# Reshaping a nanobody against a sulfur carrier protein

The starting design is a nanobody (VHH) of 122 residues, modelled against the strands and neighbouring loops of the molybdopterin synthase sulfur carrier subunit from Thermoproteota. Every structure and binding outcome here is a computed prediction, with no measurement behind it.

Target sequence: MPRVLVRFFALYQEAAGAREVELEIPEDYTILELARMLEEKFPKLRGQLVEGDRISEEARVLVNGRNIEWLDKEKTRLRDGDIVAFFPPVAGG

Starting nanobody: QVQLVESGGGSVQPGGSLRLSCVVSGYTFGDLYVGWFRQVPGKGLEWVSGIIVIEDAAYYADSVKGRFTISQDNAKNTVYLQMNSLKPEDTAMYYCAAESLVRYSGGELDYWGKGTQVTVSS

Here is the predicted structure of the unmutated complex.
Amino acid sequence: MPRVLVRFFALYQEAAGAREVELEIPEDYTILELARMLEEKFPKLRGQLVEGDRISEEARVLVNGRNIEWLDKEKTRLRDGDIVAFFPPVAGG
Amino acid sequence: QVQLVESGGGSVQPGGSLRLSCVVSGYTFGDLYVGWFRQVPGKGLEWVSGIIVIEDAAYYADSVKGRFTISQDNAKNTVYLQMNSLKPEDTAMYYCAAESLVRYSGGELDYWGKGTQVTVSS
């Protein structure tokens, strides 16, 4: 199974109680499916990463240093060795 | 080898200003998230601010919003933390740290500086 490294920043780090978690995921998992799994795994993240069938507009999500807005957005597929970073809303910027 | 060198700490009166610098070498600067953390003796490490270098996107803890500004100079591989309106509760050892957003090597890519002391007292 593919293995990804998830990193949490700022308020997401506080909510998760960890800076990072390494996860095995199903093959061809999307970023949206990963976000849902994270909300189930970390109760304090519930409602913060996902809004319906979308990643929260307030979140910034990077896969291997690239914002998913420049990839396939919610449908961005994850691969073994991917690094996925979740950043909360930018305050004042 | 990746190295982070902080500078710019010192003593200042309440209401004063300091600018910290974090010079990064040994890694592609644009692939990094660079953060500032602080620690008061006997307390845990507190995240202060961070920047996604490629996105030029800045983040701040609530305790420093409006007073601190993180910025970068890509040509010098340097991240700055401008600290204005300093308060006694900002007194701490300040560390910069970098994380690769593109590399997964099976281990942690967290790199830390040795820290620079900031003291705010009247």

Residues are numbered sequentially along each chain, not by an antibody scheme.

The site centres on the target's Phe9 and Phe87, and all three of the nanobody's binding loops, the CDRs, gather there. Binder Tyr33 in CDR1 touches both rings, Ile52 and Tyr59 in CDR2 meet Phe87, and Glu99 and Leu101 in CDR3 meet Phe9. Around this nonpolar patch, target arginines form salt bridges: Arg60 with binder Glu55, Arg7 with Glu99, and Arg19 with Glu99 and Asp110.

## Round 1: Leucine 101 to phenylalanine

The binder's Leu101, in CDR3, rests against target Phe9 and shares a backbone hydrogen bond with target Gly65. Replacing it with phenylalanine is predicted to impair binding.

The variant cannot be placed reliably on the target, so its contacts are unknown. A rigid ring may fit poorly where a branched side chain sat. Leucine stays.

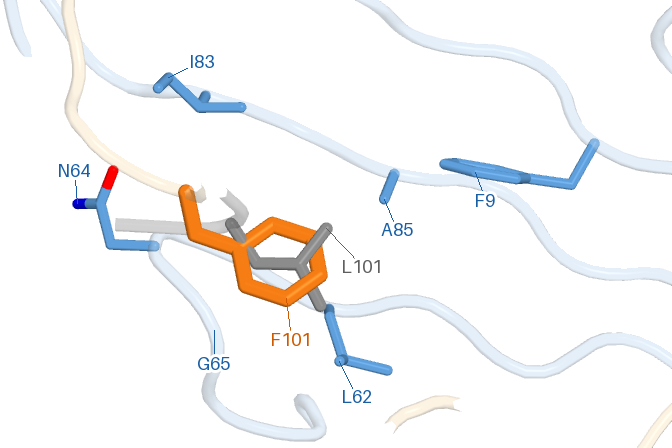
Leucine 101 to phenylalanine, overlaid on the earlier pose, with the old side chain in gray, the new in orange, and target residues including Phe9 and Gly65 in blue. These views use one predicted model apiece and draw its polar contacts as dashes; the description keeps to bonds found in a majority of the models.

## Round 2: Leucine 109 to glycine

Further along CDR3, Leu109 only grazes target Arg7. Glycine removes its side chain altogether, and predicted binding is about the same.

Gly109 has no lasting contact with the target, and the leucine seems to contribute little in this pose. The starting design remains the best design so far.

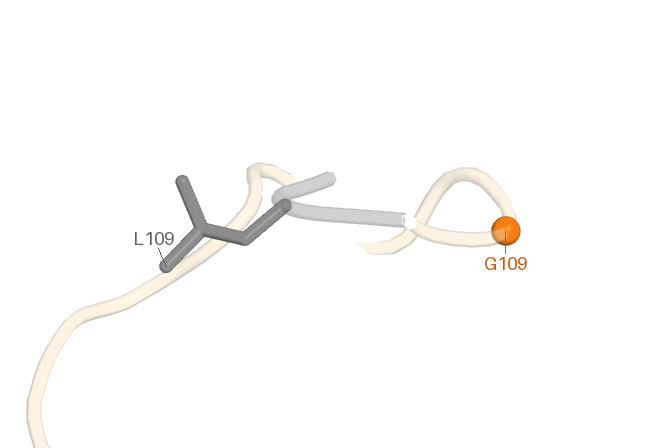
Leucine 109 to glycine, with the old binder overlaid on the new pose and no target residue near enough to draw.

## Round 3: Tyrosine 33 to leucine, tyrosine 59 to threonine

Binder Tyr33 spans the target's two central phenylalanines. Tyr59 hydrogen-bonds to target Arg60 and lies along Phe87, Pro88 and Val90. Together, the substitutions are expected to hurt.

No dependable pose emerges, and both tyrosines are kept. Smaller side chains probably cover less of the nonpolar patch, though neither substitution can be blamed alone.

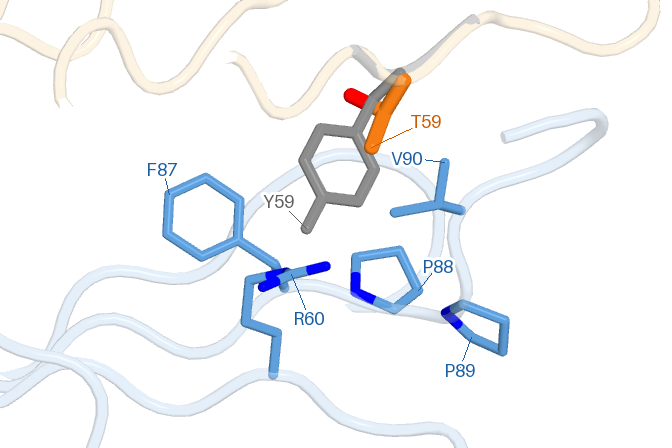
Tyrosine 59 to threonine, overlaid on the earlier pose beside target Arg60, Phe87, Pro88 and Val90.

## Round 4: Glutamate 99 to leucine

Glu99, in CDR3, forms salt bridges with target Arg7 and Arg19 while touching Phe9. Leucine, similar in size but uncharged, is predicted to strengthen binding greatly.

Leu99 gives up the salt bridges and keeps the Phe9 contact. Elsewhere in the loop, binder Arg103 settles against target Gly81 and Ile83 and hydrogen-bonds to the Gly81 backbone, while binder Tyr104 leaves target Leu5, Glu22 and Ile83.

A carboxylate must shed water to sit beside an aromatic ring, and salt bridges do not always repay that cost. This may explain the gain, along with the loop's new contacts. Leu99 is carried forward.

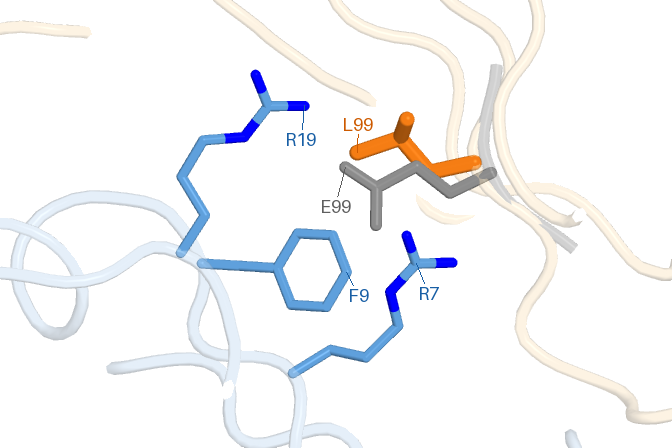
Glutamate 99 to leucine, with target Arg7, Phe9 and Arg19.

## Round 5: Isoleucine 52 to phenylalanine, leucine 109 to glutamine

In the best design so far, Ile52 of CDR2 contacts target Phe87, and Leu109 of CDR3 now touches target Ile83. This pair of substitutions is predicted to weaken binding sharply and is dropped.

The variant's placement is uncertain. Phenylalanine could crowd target Phe87, or polar glutamine could be a poor partner for Ile83; the two effects cannot be separated.

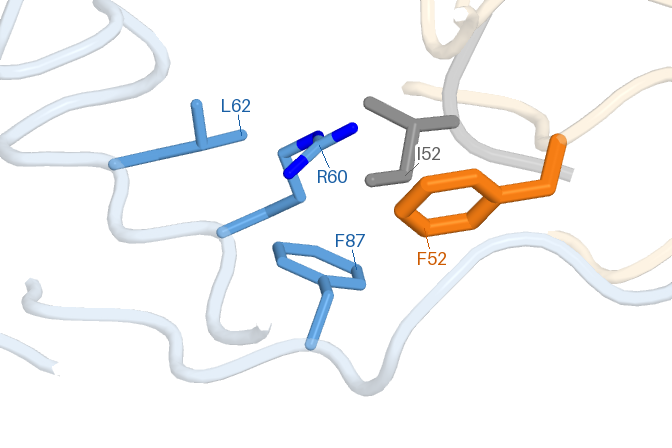
Isoleucine 52 to phenylalanine, with target Arg60, Leu62 and Phe87.

## Round 6: Serine 100 to proline, leucine 101 to tyrosine

These CDR3 neighbours both make backbone hydrogen bonds, Ser100 to target Arg7 and Leu101 to target Gly65. Leu101 also now reaches both Phe9 and Phe87 on the target. Changing the two is expected to hurt badly.

With no trustworthy pose, the cause is a matter of inference. Proline restricts the backbone and removes its amide hydrogen, while tyrosine brings the kind of bulk tried in round 1. Neither is kept.

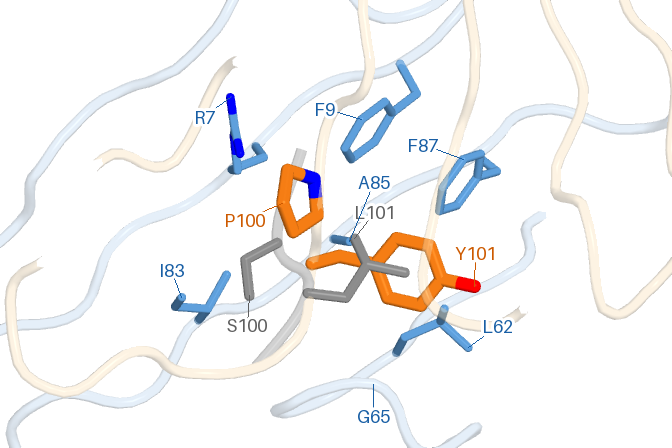
Serine 100 to proline and leucine 101 to tyrosine, with target residues including Arg7, Phe9, Gly65 and Phe87.

## Round 7: Valine 102 to alanine

Val102, in CDR3, leans on target Asn64. Trimming it to alanine is predicted to impair binding severely.

Ala102 only brushes target Asn64, Gly65 and Ile83. Binder Arg103 loses its hold on target Gly81, and binder Glu55 loses a hydrogen bond to target Asn67, although Tyr104 regains target Ile83. Such scattered changes suggest that valine helps set the loop's position, and it stays.

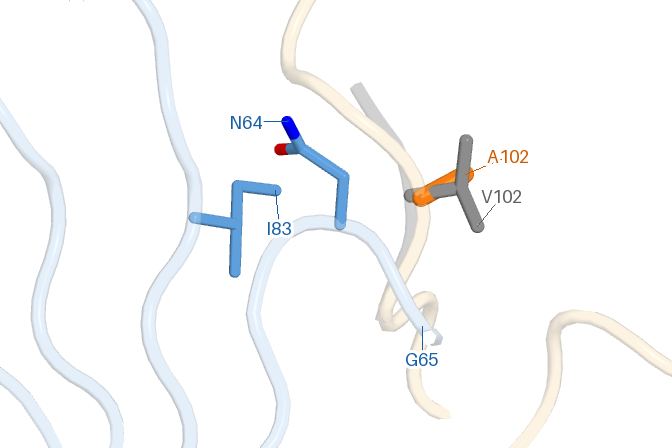
Valine 102 to alanine, with target Asn64, Gly65 and Ile83.

## Round 8: Tyrosine 104 to arginine

Tyr104, in CDR3, has had no stable partner on the target since round 4. Substituting arginine leaves predicted binding essentially unchanged.

Arg104 finds no partner either, which probably explains why the added charge is tolerated. The best design so far keeps its tyrosine.

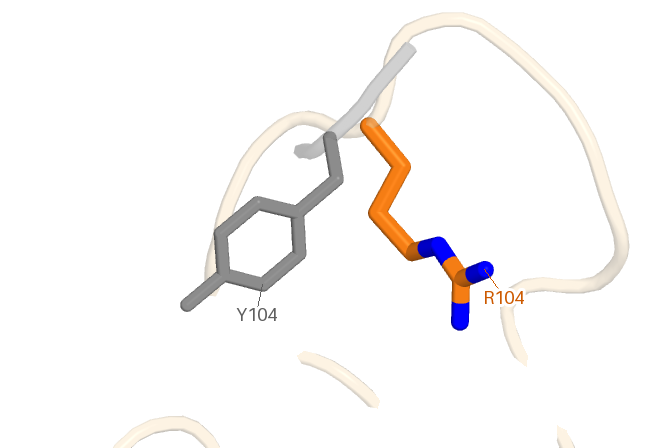
Tyrosine 104 to arginine, with no target residue within drawing range.

## Round 9: Alanine 57 to tryptophan, tyrosine 59 to aspartate

In CDR2, Ala57 lightly touches target Arg60, while Tyr59 hydrogen-bonds to that arginine and covers target Phe87, Pro88 and Val90. The combination is predicted to weaken binding by a wide margin.

No clear binding arrangement is found, and the pair is discarded. Aspartate might complement an arginine, but it is an unlikely replacement for a ring on a nonpolar surface. Tryptophan may also be too large for its place.

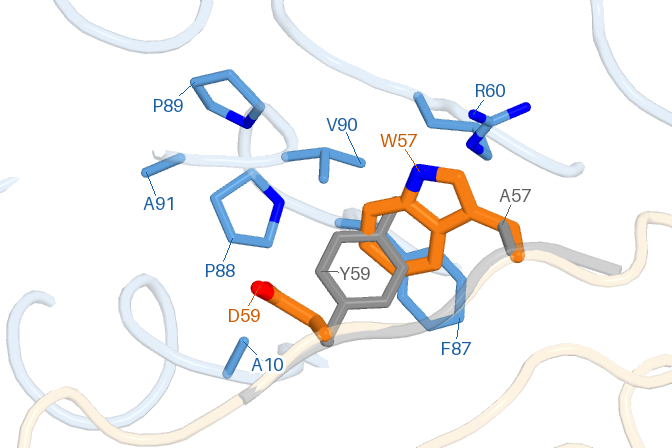
Alanine 57 to tryptophan and tyrosine 59 to aspartate, overlaid on the earlier pose near target Arg60, Phe87, Pro88 and Val90.

## Round 10: Tyrosine 59 to tryptophan, valine 102 to glutamine

Here binder Tyr59, lying between target Arg60 and the stretch from Phe87 to Val90, becomes a larger aromatic. Val102, against target Asn64, becomes longer and polar. These substitutions are expected to hurt considerably.

The nanobody shifts on the target. Trp59 just skims target Phe87, Gln102 has no persistent contact, and binder Leu109 comes away from target Ile83. An aromatic ring alone may not be enough at 59, although losing Val102 was already costly in round 7. Both original residues remain.

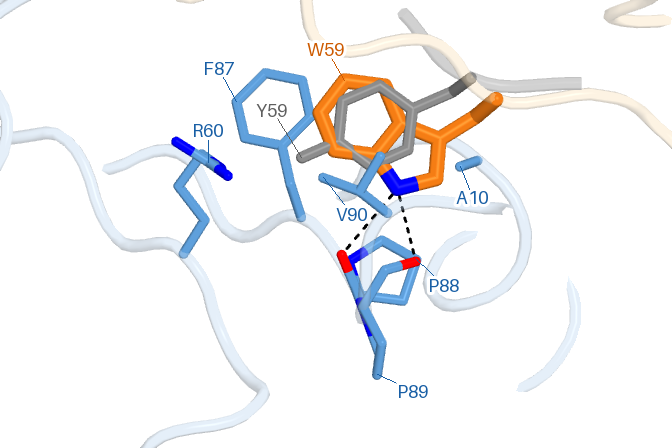
Tyrosine 59 to tryptophan, with target residues including Arg60, Phe87, Pro88 and Val90.

## Round 11: Leucine 99 to aspartate

Leu99 sits against target Phe9, and aspartate returns a negative charge to this CDR3 position. The substitution is predicted to impair binding.

Asp99 touches target Arg7 and forms a salt bridge with Arg19, but the Phe9 contact is gone. Binder Arg103 releases target Gly81 and Ile83, while binder Ala57 and Tyr104 gain contacts with target Arg60 and Leu5, respectively. Both acids have now fared worse than leucine, which suggests that nonpolar contact is worth more here than charge pairing. Leu99 is retained.

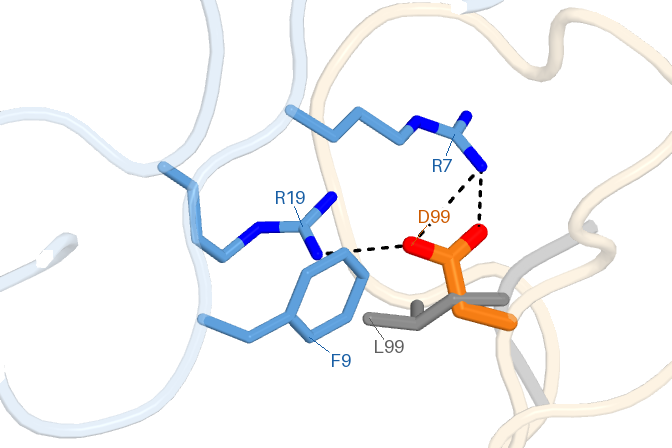
Leucine 99 to aspartate, with target Arg7, Phe9 and Arg19.

## Round 12: Glutamate 55 to glutamine, leucine 101 to aspartate

Glu55, in CDR2, makes a salt bridge with target Arg60 and a hydrogen bond with Asn67. Leu101, in CDR3, covers the target's central phenylalanines and bonds to the Gly65 backbone. Substituting both is predicted to weaken binding greatly.

The variant yields no reliable pose and is set aside. Glutamine cannot form the salt bridge, and aspartate would press a charge against aromatic rings. Either could account for the loss.

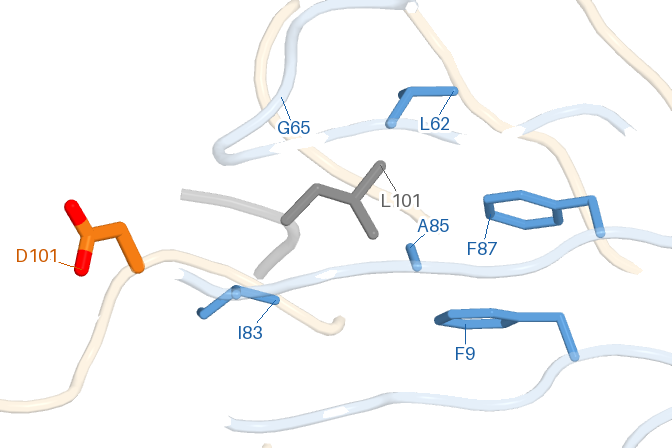
Leucine 101 to aspartate, overlaid on the earlier pose among target residues including Phe9, Gly65 and Phe87.

## Round 13: Alanine 57 to valine, tyrosine 59 to serine

This round moves bulk within CDR2. Ala57, at the fringe of target Arg60, grows, while Tyr59, which touches target Arg60, Phe87, Pro88 and Val90, shrinks. The exchange is expected to hurt a great deal.

Val57 reaches target Arg60 and Val90, but Ser59 retains only Val90. The valine apparently cannot make up for the missing ring, and neither substitution is kept. Every variant lacking Tyr59 has fared worse, though always with a second substitution present.

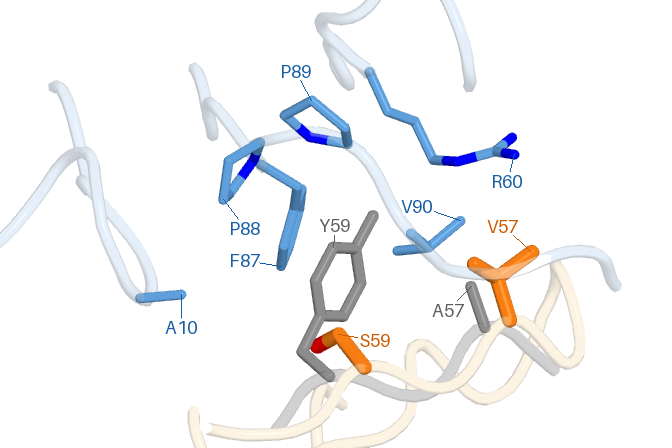
Alanine 57 to valine and tyrosine 59 to serine, with target residues including Arg60, Phe87 and Val90.

## Round 14: Leucine 32 to phenylalanine

Leu32 lies in CDR1 beside Tyr33 and makes no consistent contact with the target. Phenylalanine here is predicted to improve binding.

Phe32 does not engage the target either, so the contacts do not explain the gain. It may support the loop from within the nanobody. It joins Leu99 in the best design so far.

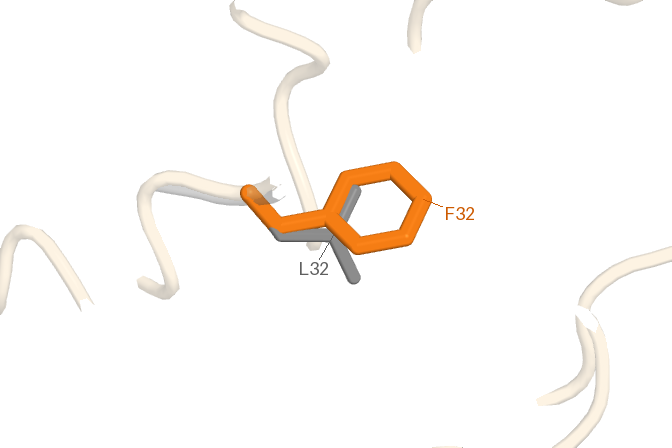
Leucine 32 to phenylalanine, with no target residue close enough to show.

## Round 15: Isoleucine 52 to leucine, aspartate 56 to glycine

In CDR2, Ile52 touches target Phe87, while Asp56 has no regular target partner. The two substitutions together are expected to help.

Leu52 keeps target Phe87 and adds Leu62, and binder Ala57 now rests on target Arg60. Gly56 makes no lasting contact. Leucine branches further from the backbone than isoleucine, which may suit this surface, and glycine may let the loop turn more easily. Both are carried forward.

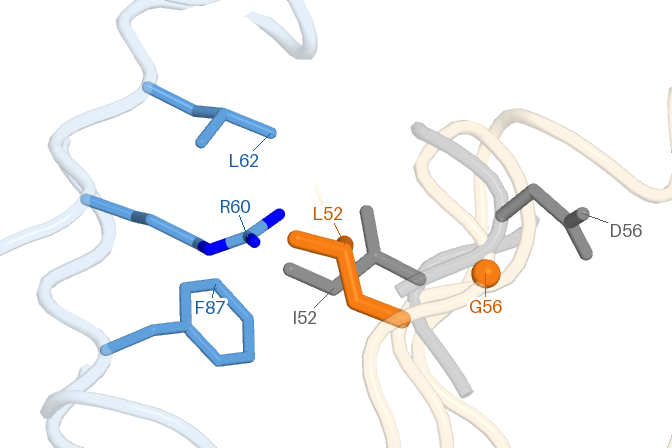
Isoleucine 52 to leucine and aspartate 56 to glycine, with target Arg60, Leu62 and Phe87.

## Round 16: Leucine 52 to isoleucine

Binder Leu52, in contact with target Leu62 and Phe87, reverts to isoleucine while Gly56 stays in place. This is predicted to weaken binding.

Ile52 holds on to target Phe87 but loses Leu62, and a renewed contact between binder Val102 and target Asn64 does not compensate. Leucine therefore matters in its own right, probably through its reach to Leu62, and is kept. What Gly56 contributes remains unresolved.

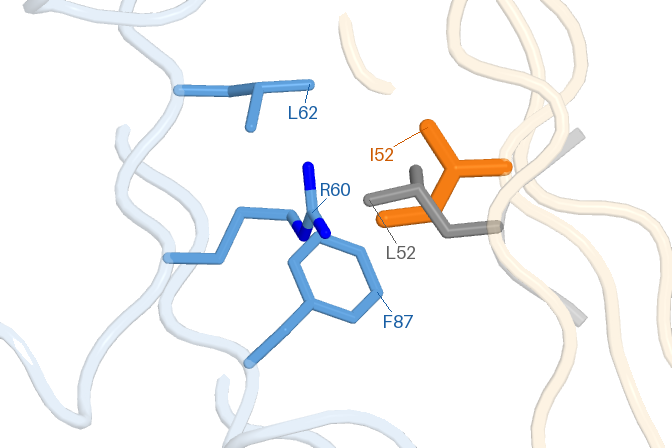
Leucine 52 to isoleucine, with target Arg60, Leu62 and Phe87.

## The resulting design

The best design overall comes from round 15. It carries leucine 32 to phenylalanine, isoleucine 52 to leucine, aspartate 56 to glycine and glutamate 99 to leucine. It is predicted to bind far better than the starting nanobody, and its interface is modelled with confidence.

Final sequence: QVQLVESGGGSVQPGGSLRLSCVVSGYTFGDFYVGWFRQVPGKGLEWVSGILVIEGAAYYADSVKGRFTISQDNAKNTVYLQMNSLKPEDTAMYYCAALSLVRYSGGELDYWGKGTQVTVSS

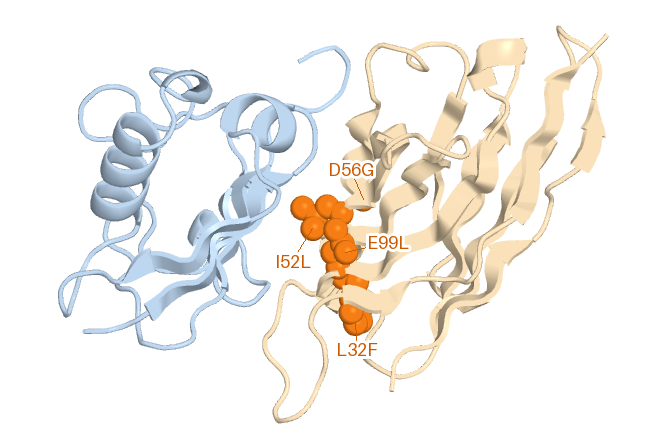
The whole final complex, with the target in pale blue, the binder in pale orange, and side chains that differ from the start as orange spheres.

## What this target wants from a binder

The predictions favor closely fitted nonpolar cover for target Phe9 and Phe87. On the binder, that means leucines at 52, 99 and 101, flanked by Tyr33 and Tyr59. In the final model, Tyr59 touches target Ala10, Phe87, Pro88 and Val90 and hydrogen-bonds to the Pro88 backbone, while framework Trp47 also meets Ala10.

Around that centre, the favored design keeps acids at 55, for target Arg60, and at 110, for target Arg7 and Arg19. CDR3 adds hydrogen bonds from the backbones of Ser100 and Leu101 to target Arg7 and Gly65, and from Arg103 to the backbone of target Gly81. Valine is preferred at 102 and phenylalanine at 32, although neither is a steady contact in the final interface.

The predictions argue against an acid at 99, even one that forms salt bridges, against a ring at 101, and against shrinking Val102. Paired substitutions also caution, less conclusively, against replacing Tyr59 or introducing a ring at 52, a proline at 100 or an acid at 101.